Student: The target is a tRNA adenosine deaminase-associated protein from Streptomyces, or possibly one domain of it: MYFAAMLARTEDGWEASDTELDNVETLSDIADLARDNAVDDDTVLVLIEQEDTWFGIVRVDGEDDPRVYVSNAALAARSSYGAMLVDELTGRDEEGGEELGLPDLDGTEDGEPETEEDGDDTAAAEAAPFGPLGDDGLLTDLGVSGKELQSLNGDALGEIADVLGCTEVLEAVR

The starting design is a 69-residue minibinder: SERRRLEKRLAYNRSSFASYLSFVREQIAAAGGDEEERRRLEAWEAFLERFFNKQIRKTQKKLRELAAQ

Structure prediction before any mutation:
């Protein structure tokens, strides 16, 4: 069981709406939904929480790249929406980049691997860590430091909403 | 602009890298003689170093390619 909501920044605070992620497959899809919900191209926070196991935050500021944080990458990777976030954090870069996660190795190759660039890209598969990952500073300007964010446990979304001053608005859609 | 977007990404990655390293090193120091917890935290630190250094190098490479246009 998971919960997802959007908090759109306004002049008076925040407006909350529940979010249907049924057709979301990538981080770009989440960013598009967030931008559709923005007020005057201002900040939108997409909050995702799976029961009491992990939470994730996607922050979208206008046309800027989305900023992503997950509270526990290993646990998030075990769910469909969390896996999408962790894949963006660990696996695929946008273009021509390196992956951290899943090298396709079959042991001995045919003798001439096609290492596209300099050959130090033969990364071993690496399990996502049991711990936070991503941009822990994404709420710092809103009053939640990276250290505080990394330390949240229990009702993390409730604590974040309290700092933002939007507890009632968020609880109305929970 | 694309250059400003990449510079922001680089700054965020560097800031988060420093933050995560500070946090995990404090936890390693606080673990004391609990070797199992310390080993877990040291594996976590090693992952953070690989992960953020890779992200920072990717962004720096894109900035260099952009400057060459």
């Amino acid at each position: 069981m998971y919960f997802a909501a959007m908090l759109a920044r306004t002049e008076d605070g925040w407006e909350a709406s529940d979010t249907e992620l049924d057709n979301v497959e990538t981080l770009s899809d989440i960013a598009d939904l967030a931008r559709d919900n923005a007020v005057d191209d201002d900040t939108v926070l997409v909050l995702i929480e799976q029961e009491d196991t992990w939470f994730g935050i996607v922050r979208v500021d206008g046309e800027d790249d989305p900023r992503v944080y997950v509270s526990n990458a290993a646990l998030a990777a075990r769910s469909s929406y969390g896996a999408m976030l962790v894949d963006e954090l660990t696996g695929r870069d946008e273009e021509g980049g390196e992956e951290l996660g899943l090298p396709d190795l079959d042991g001995t190759e045919d003798g001439e691997p096609e290492t596209e660039e300099d050959g130090d890209d033969t990364a071993a598969a690496e399990a996502a860590p049991f711990g936070p990952l991503g941009d822990d500073g994404l709420l710092t300007d809103l009053g939640v430091s990276g250290k505080e964010l990394q330390s949240l446990n229990g009702d993390a979304l409730g604590e974040i909403a309290d700092v933002l001053g939007c507890t009632e608005v968020l609880e109305a859609v929970r | 602009s694309e250059r400003r977007r990449l510079e922001k990404r680089l700054a965020y990655n560097r800031s988060s890298f420093a933050s995560y390293l500070s946090f995990v090193r404090e936890q390693i120091a606080a673990a004391g003689g609990d070797e199992e917890e310390r080993r877990r935290l040291e594996a976590w630190e090693a992952f953070l170093e690989r992960f953020f250094n890779k992200q920072i190098r990717k962004t720096q490479k894109k900035l260099r390619e952009l400057a060459a246009q």

Where do they meet?

Tutor: Binder helix 1 runs past the target's D64, D65, R67, the loop around D136, and K147 and Q150. Helix 2 lies against the target's P129 to L133 loop and the helix bearing L89 and T90. All structures and outcomes here are computed, so treat them as plausible but untested predictions.

Student: Each round changes the parent sequence, the best binder so far. Does R9I make the association less stable?

Tutor: Yes, it is predicted to be far less stable. R9, on helix 1, forms salt bridges with the target's D65 and E94. With isoleucine, no reliable pose emerges, probably because a short hydrocarbon cannot pair with those acids.

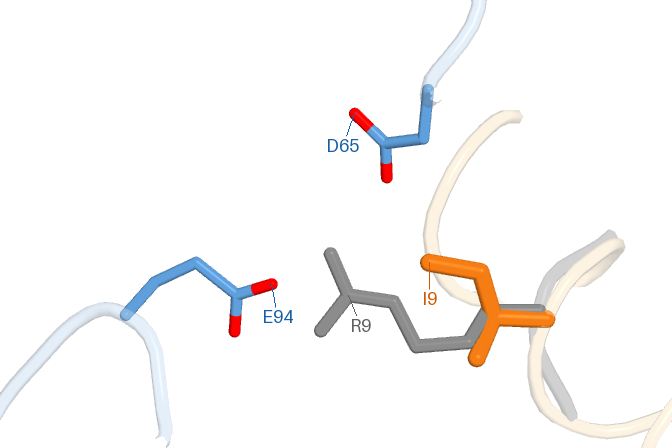
R9I overlaid on the parent's pose near D65 and E94, with the old side chain gray, the new one orange and target residues blue. Each close-up shows one of several predicted models, with close polar atoms joined by dashes; the description keeps to bonds found in a majority of the models.

Student: Is K58R likely to hurt the interaction?

Tutor: No, it probably stays about the same. K58, on helix 2, rests against the target's D93 and G97, while arginine only grazes G91. Elsewhere, binder R40 gains a hydrogen bond to the F130 backbone and binder F23 loses contact with K147. The parent keeps lysine.

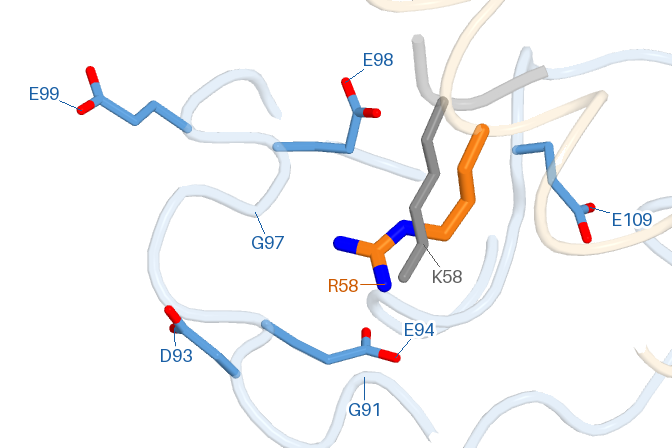
K58R with target residues including G91, D93 and G97.

Student: If F51Y were the only difference, would binding remain the same?

Tutor: No, it is predicted to increase. F51, on helix 2, sits against the target's L89, T90, L100 and L133. Tyrosine stays against L89 and L133 and adds a hydrogen bond to the L89 backbone, which plausibly outweighs the lost packing. Y51 joins the parent sequence.

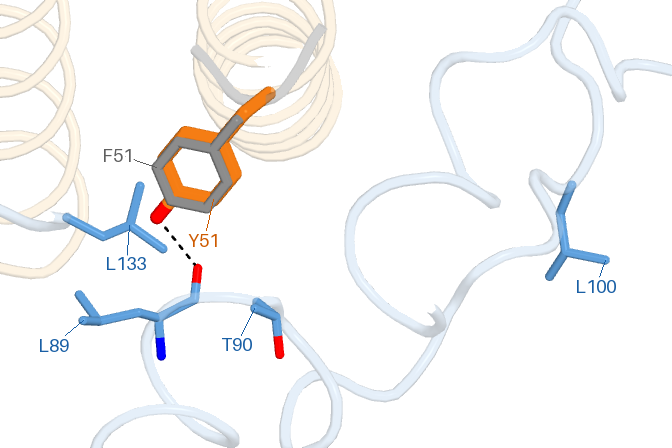
F51Y with target L89, T90, L100 and L133.

Student: Would you classify Y51M as affinity-enhancing, affinity-reducing or neutral?

Tutor: Affinity-reducing, by prediction. Methionine touches the target's T90 and L133 but gives up both the packing and the hydrogen bond at L89. Binder E26 also loses its salt bridge to K147. A flexible nonpolar chain seems a poor substitute for a hydroxyl-tipped ring, so Y51 stays.

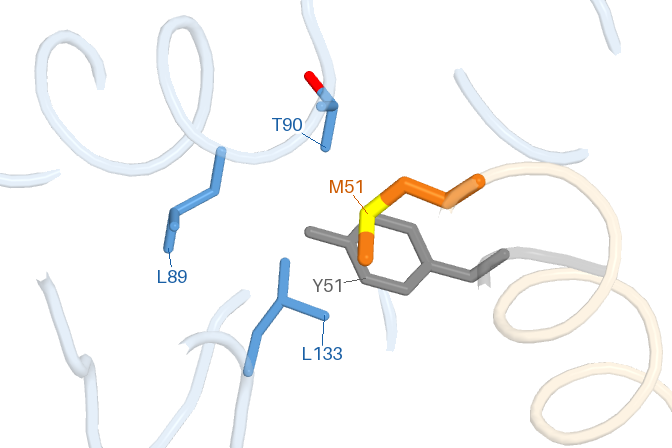
Y51M with target L89, T90 and L133.

Student: Is the binder improved by A11G?

Tutor: It appears so in the predictions. Neither residue at this helix 1 position makes a lasting target contact, and glycine usually destabilizes helices, so the gain is unexplained. G11 is carried forward.

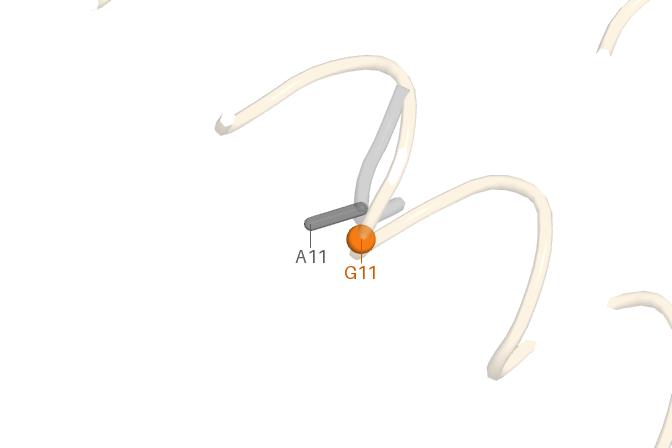
A11G, with no target residue near enough to draw.

Student: Does F47Y destabilize the association?

Tutor: Yes, the modelled association is less stable. Both rings, on helix 2, lie against the target's P129 and L133. The hydroxyl finds no partner, so it may be costly to hold near that nonpolar surface. Hydrogen bonds gained from binder S19 to Q150 and binder R40 to the F130 backbone do not compensate. F47 stays.

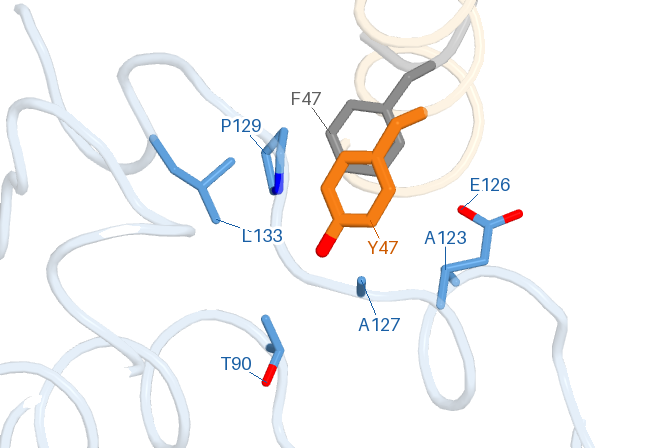
F47Y with target residues including P129 and L133.

Student: Should I expect E26Y to harm the interaction?

Tutor: Yes, it likely does. E26, on helix 1, forms a salt bridge with the target's K147, whereas tyrosine makes no consistent contact. Losing the charge pair is the probable cause, and glutamate remains.

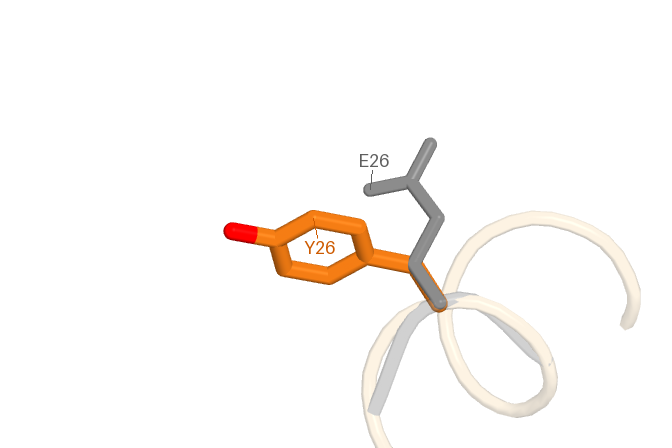
E26Y with the old binder overlaid on the new pose and no target residue near enough to draw.

Student: With K58Y alone, would binding be unchanged?

Tutor: No, it is expected to decrease. In the current parent, K58 has no stable target contact, and tyrosine merely brushes E98. Binder F23 loses K147 while S19 gains its bond to Q150. Since arginine is tolerated, positive charge may suit this acidic region, though the contacts do not establish that. K58 stays.

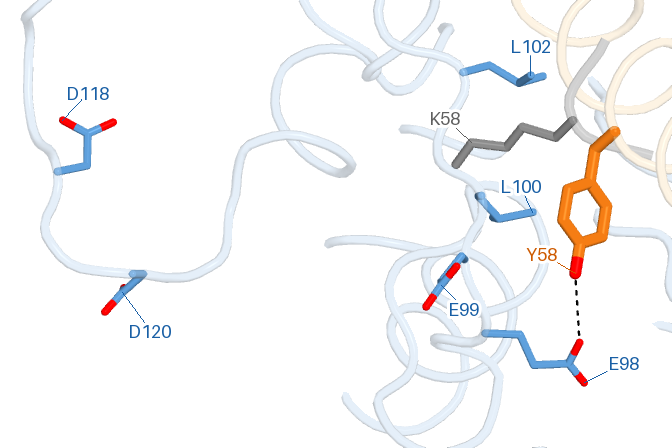
K58Y with target residues including E98, E99 and L100.

Student: Is R5K enhancing, reducing or neutral for affinity?

Tutor: Reducing, according to the predictions. R5, on helix 1, packs against the target's D65 and forms a salt bridge with it. Lysine keeps the charge but hydrogen bonds to the E63 backbone instead. Arginine's longer reach and broad tip may fit D65 better, and it is retained.

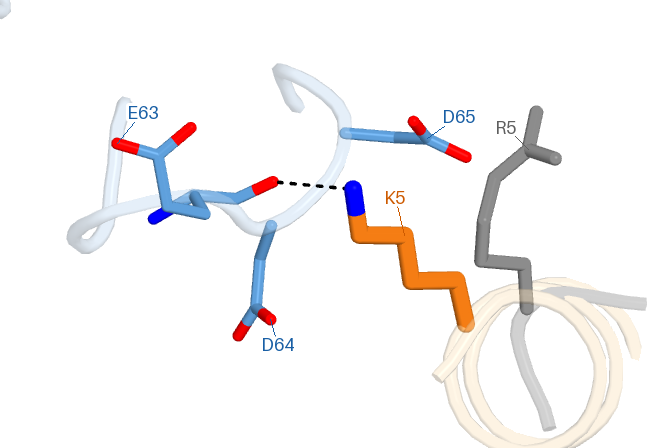
R5K with target E63, D64 and D65.

Student: Does W44T improve the binder?

Tutor: It appears not; predicted binding worsens greatly. W44, on helix 2, covers the target's P129, G131 and P132. Threonine keeps only P129, adds a hydrogen bond to the A127 backbone, and the binder shifts. It is probably too small to cover this loop, so the change is dropped.

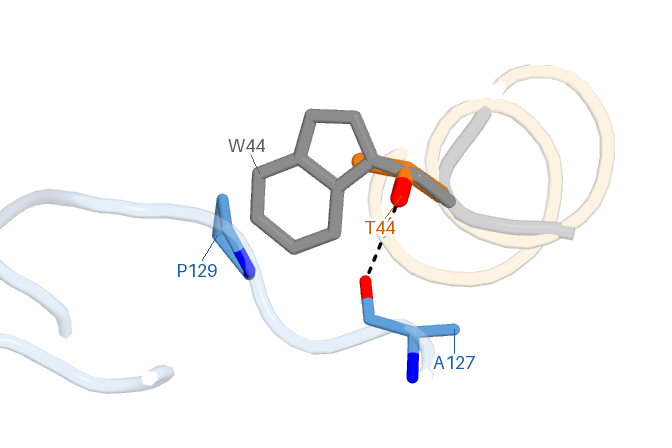
W44T near target A127 and P129, with the old binder overlaid on the new pose.

Student: Is the association less stable with Y20F?

Tutor: Yes, it is computed to be less stable. Y20, on helix 1, nestles against the target's P132, L133, G134, D136 and Q150, and hydrogen bonds to the G134 backbone. Phenylalanine keeps most of that packing but loses both interactions with G134, suggesting the hydroxyl matters. Y20 stays.

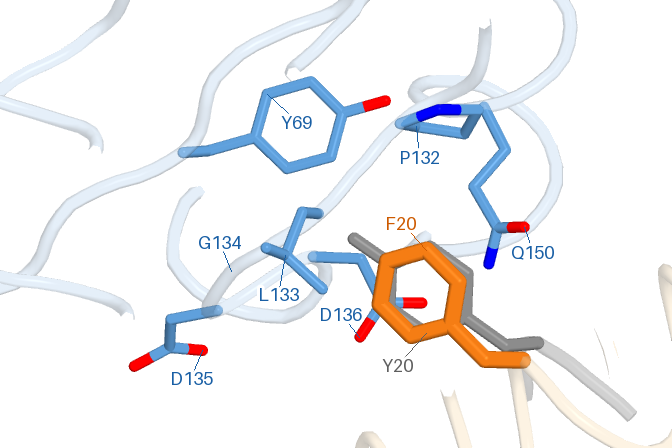
Y20F with target residues including P132, L133, G134, D136 and Q150.

Student: Is F52I likely to hurt?

Tutor: Yes, it likely hurts a great deal. F52, on helix 2, only skims the target's G134, yet isoleucine leaves no dependable pose. So slight a contact cannot explain this; perhaps the ring supports the binder's own fold. F52 is kept.

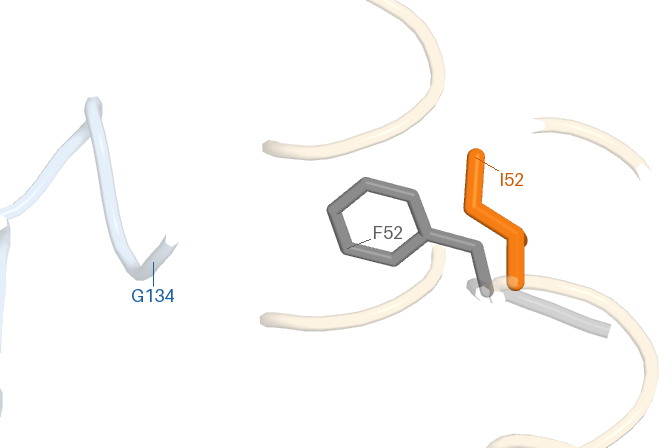
F52I overlaid on the parent's pose near target G134.

Student: Would binding hold steady if Y20I were the sole change?

Tutor: No, it is predicted to fall sharply. Of tyrosine's target partners, isoleucine keeps only L133 and D136, with no hydrogen bond to G134. The pose moves, binder S16 loses a hydrogen bond to D136, and binder F23 trades K147 for P132. Lacking the ring as well as the hydroxyl may be why it fares worse than phenylalanine. The parent stands.

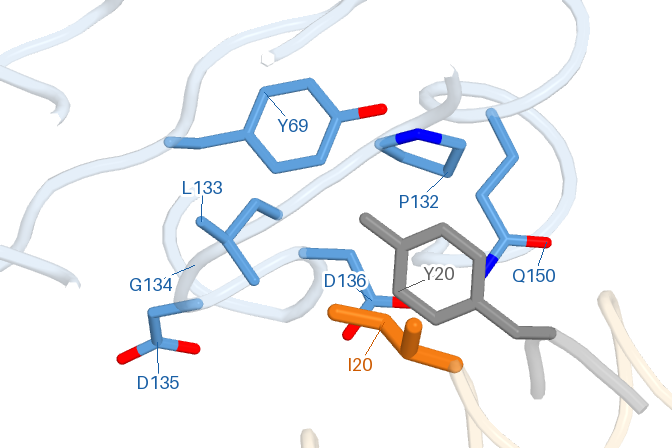
Y20I with target residues including P132, L133, G134 and D136.

Student: How would you classify Y20D for affinity?

Tutor: Strongly affinity-reducing in the predictions, with no trustworthy pose. Aspartate lacks tyrosine's broad packing surface and would put negative charge near the target's D135 and D136, which plausibly repel it. This change is dropped too.

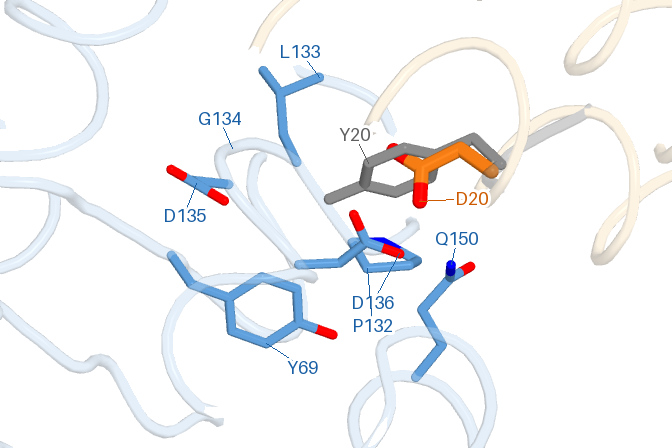
Y20D overlaid on the parent's pose near target residues including G134, D135 and D136.

Student: Is the binder better with Y20H?

Tutor: It appears not; predicted binding hardly changes. Histidine retains the target's P132, L133 and Q150 and the hydrogen bond to the G134 backbone. The pose shifts, with binder S16 reaching D135, W44 reaching F130 and F23 leaving K147. The series suggests this position needs a ring that can donate a hydrogen bond. The parent keeps tyrosine.

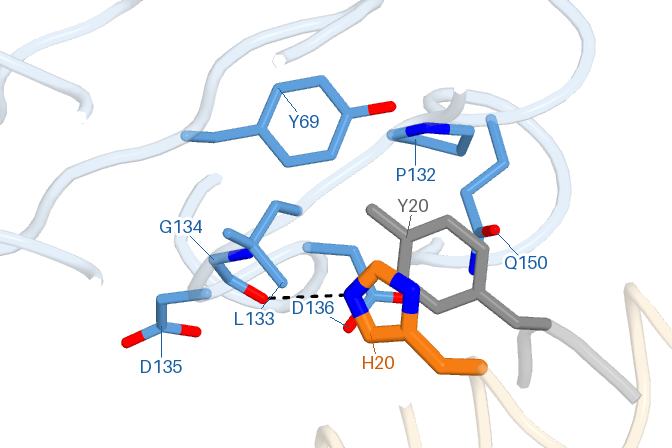
Y20H with target residues including P132, L133, G134 and Q150.

Student: Does W44Y make the association less stable?

Tutor: No, it is predicted to become more stable. Tyrosine covers the target's P129, G131 and P132 as tryptophan does, and adds a hydrogen bond to the P132 backbone. Threonine also makes a backbone bond, so the benefit probably depends on keeping the ring's coverage too. Y44 is adopted.

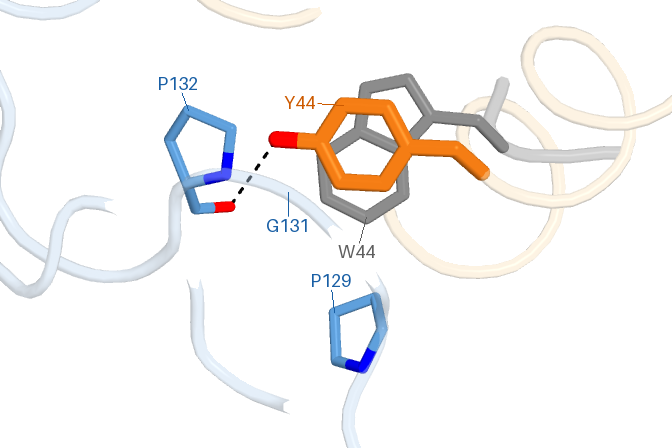
W44Y with target P129, G131 and P132.

Student: Which design is best overall?

Tutor: The one carrying A11G/W44Y/F51Y, predicted to be far better than the start, with a confidently modelled interface: SERRRLEKRLGYNRSSFASYLSFVREQIAAAGGDEEERRRLEAYEAFLERYFNKQIRKTQKKLRELAAQ

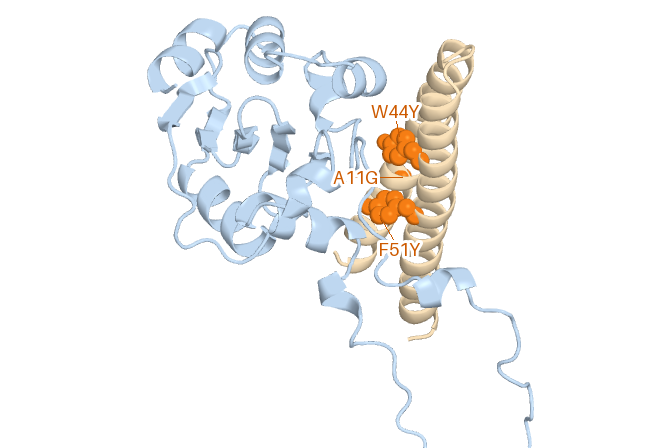
The final complex, with the target pale blue, the binder pale orange and the changed side chains as orange spheres.

Student: What does this target want from a binder?

Tutor: The predictions favor aromatic rings that both pack and hydrogen bond to the target's backbone: tyrosine or histidine at binder position 20 for G134, tyrosine at 44 for P132, and tyrosine at 51 for L89. Position 47 prefers phenylalanine, as a hydroxyl there finds no partner.

Around those rings, they favor complementary charges: binder R5 and R9 against D65, and E26 against K147. Binder K8, Y12, S16, S19 and F23 also contact the target but are never varied. G11 and F52 are favored for reasons the contacts leave unclear, and position 58 accepts lysine or arginine better than tyrosine.

The changes to avoid, by these predictions, are replacing the rings with nonaromatic side chains, breaking the salt bridges, and putting an acid at position 20.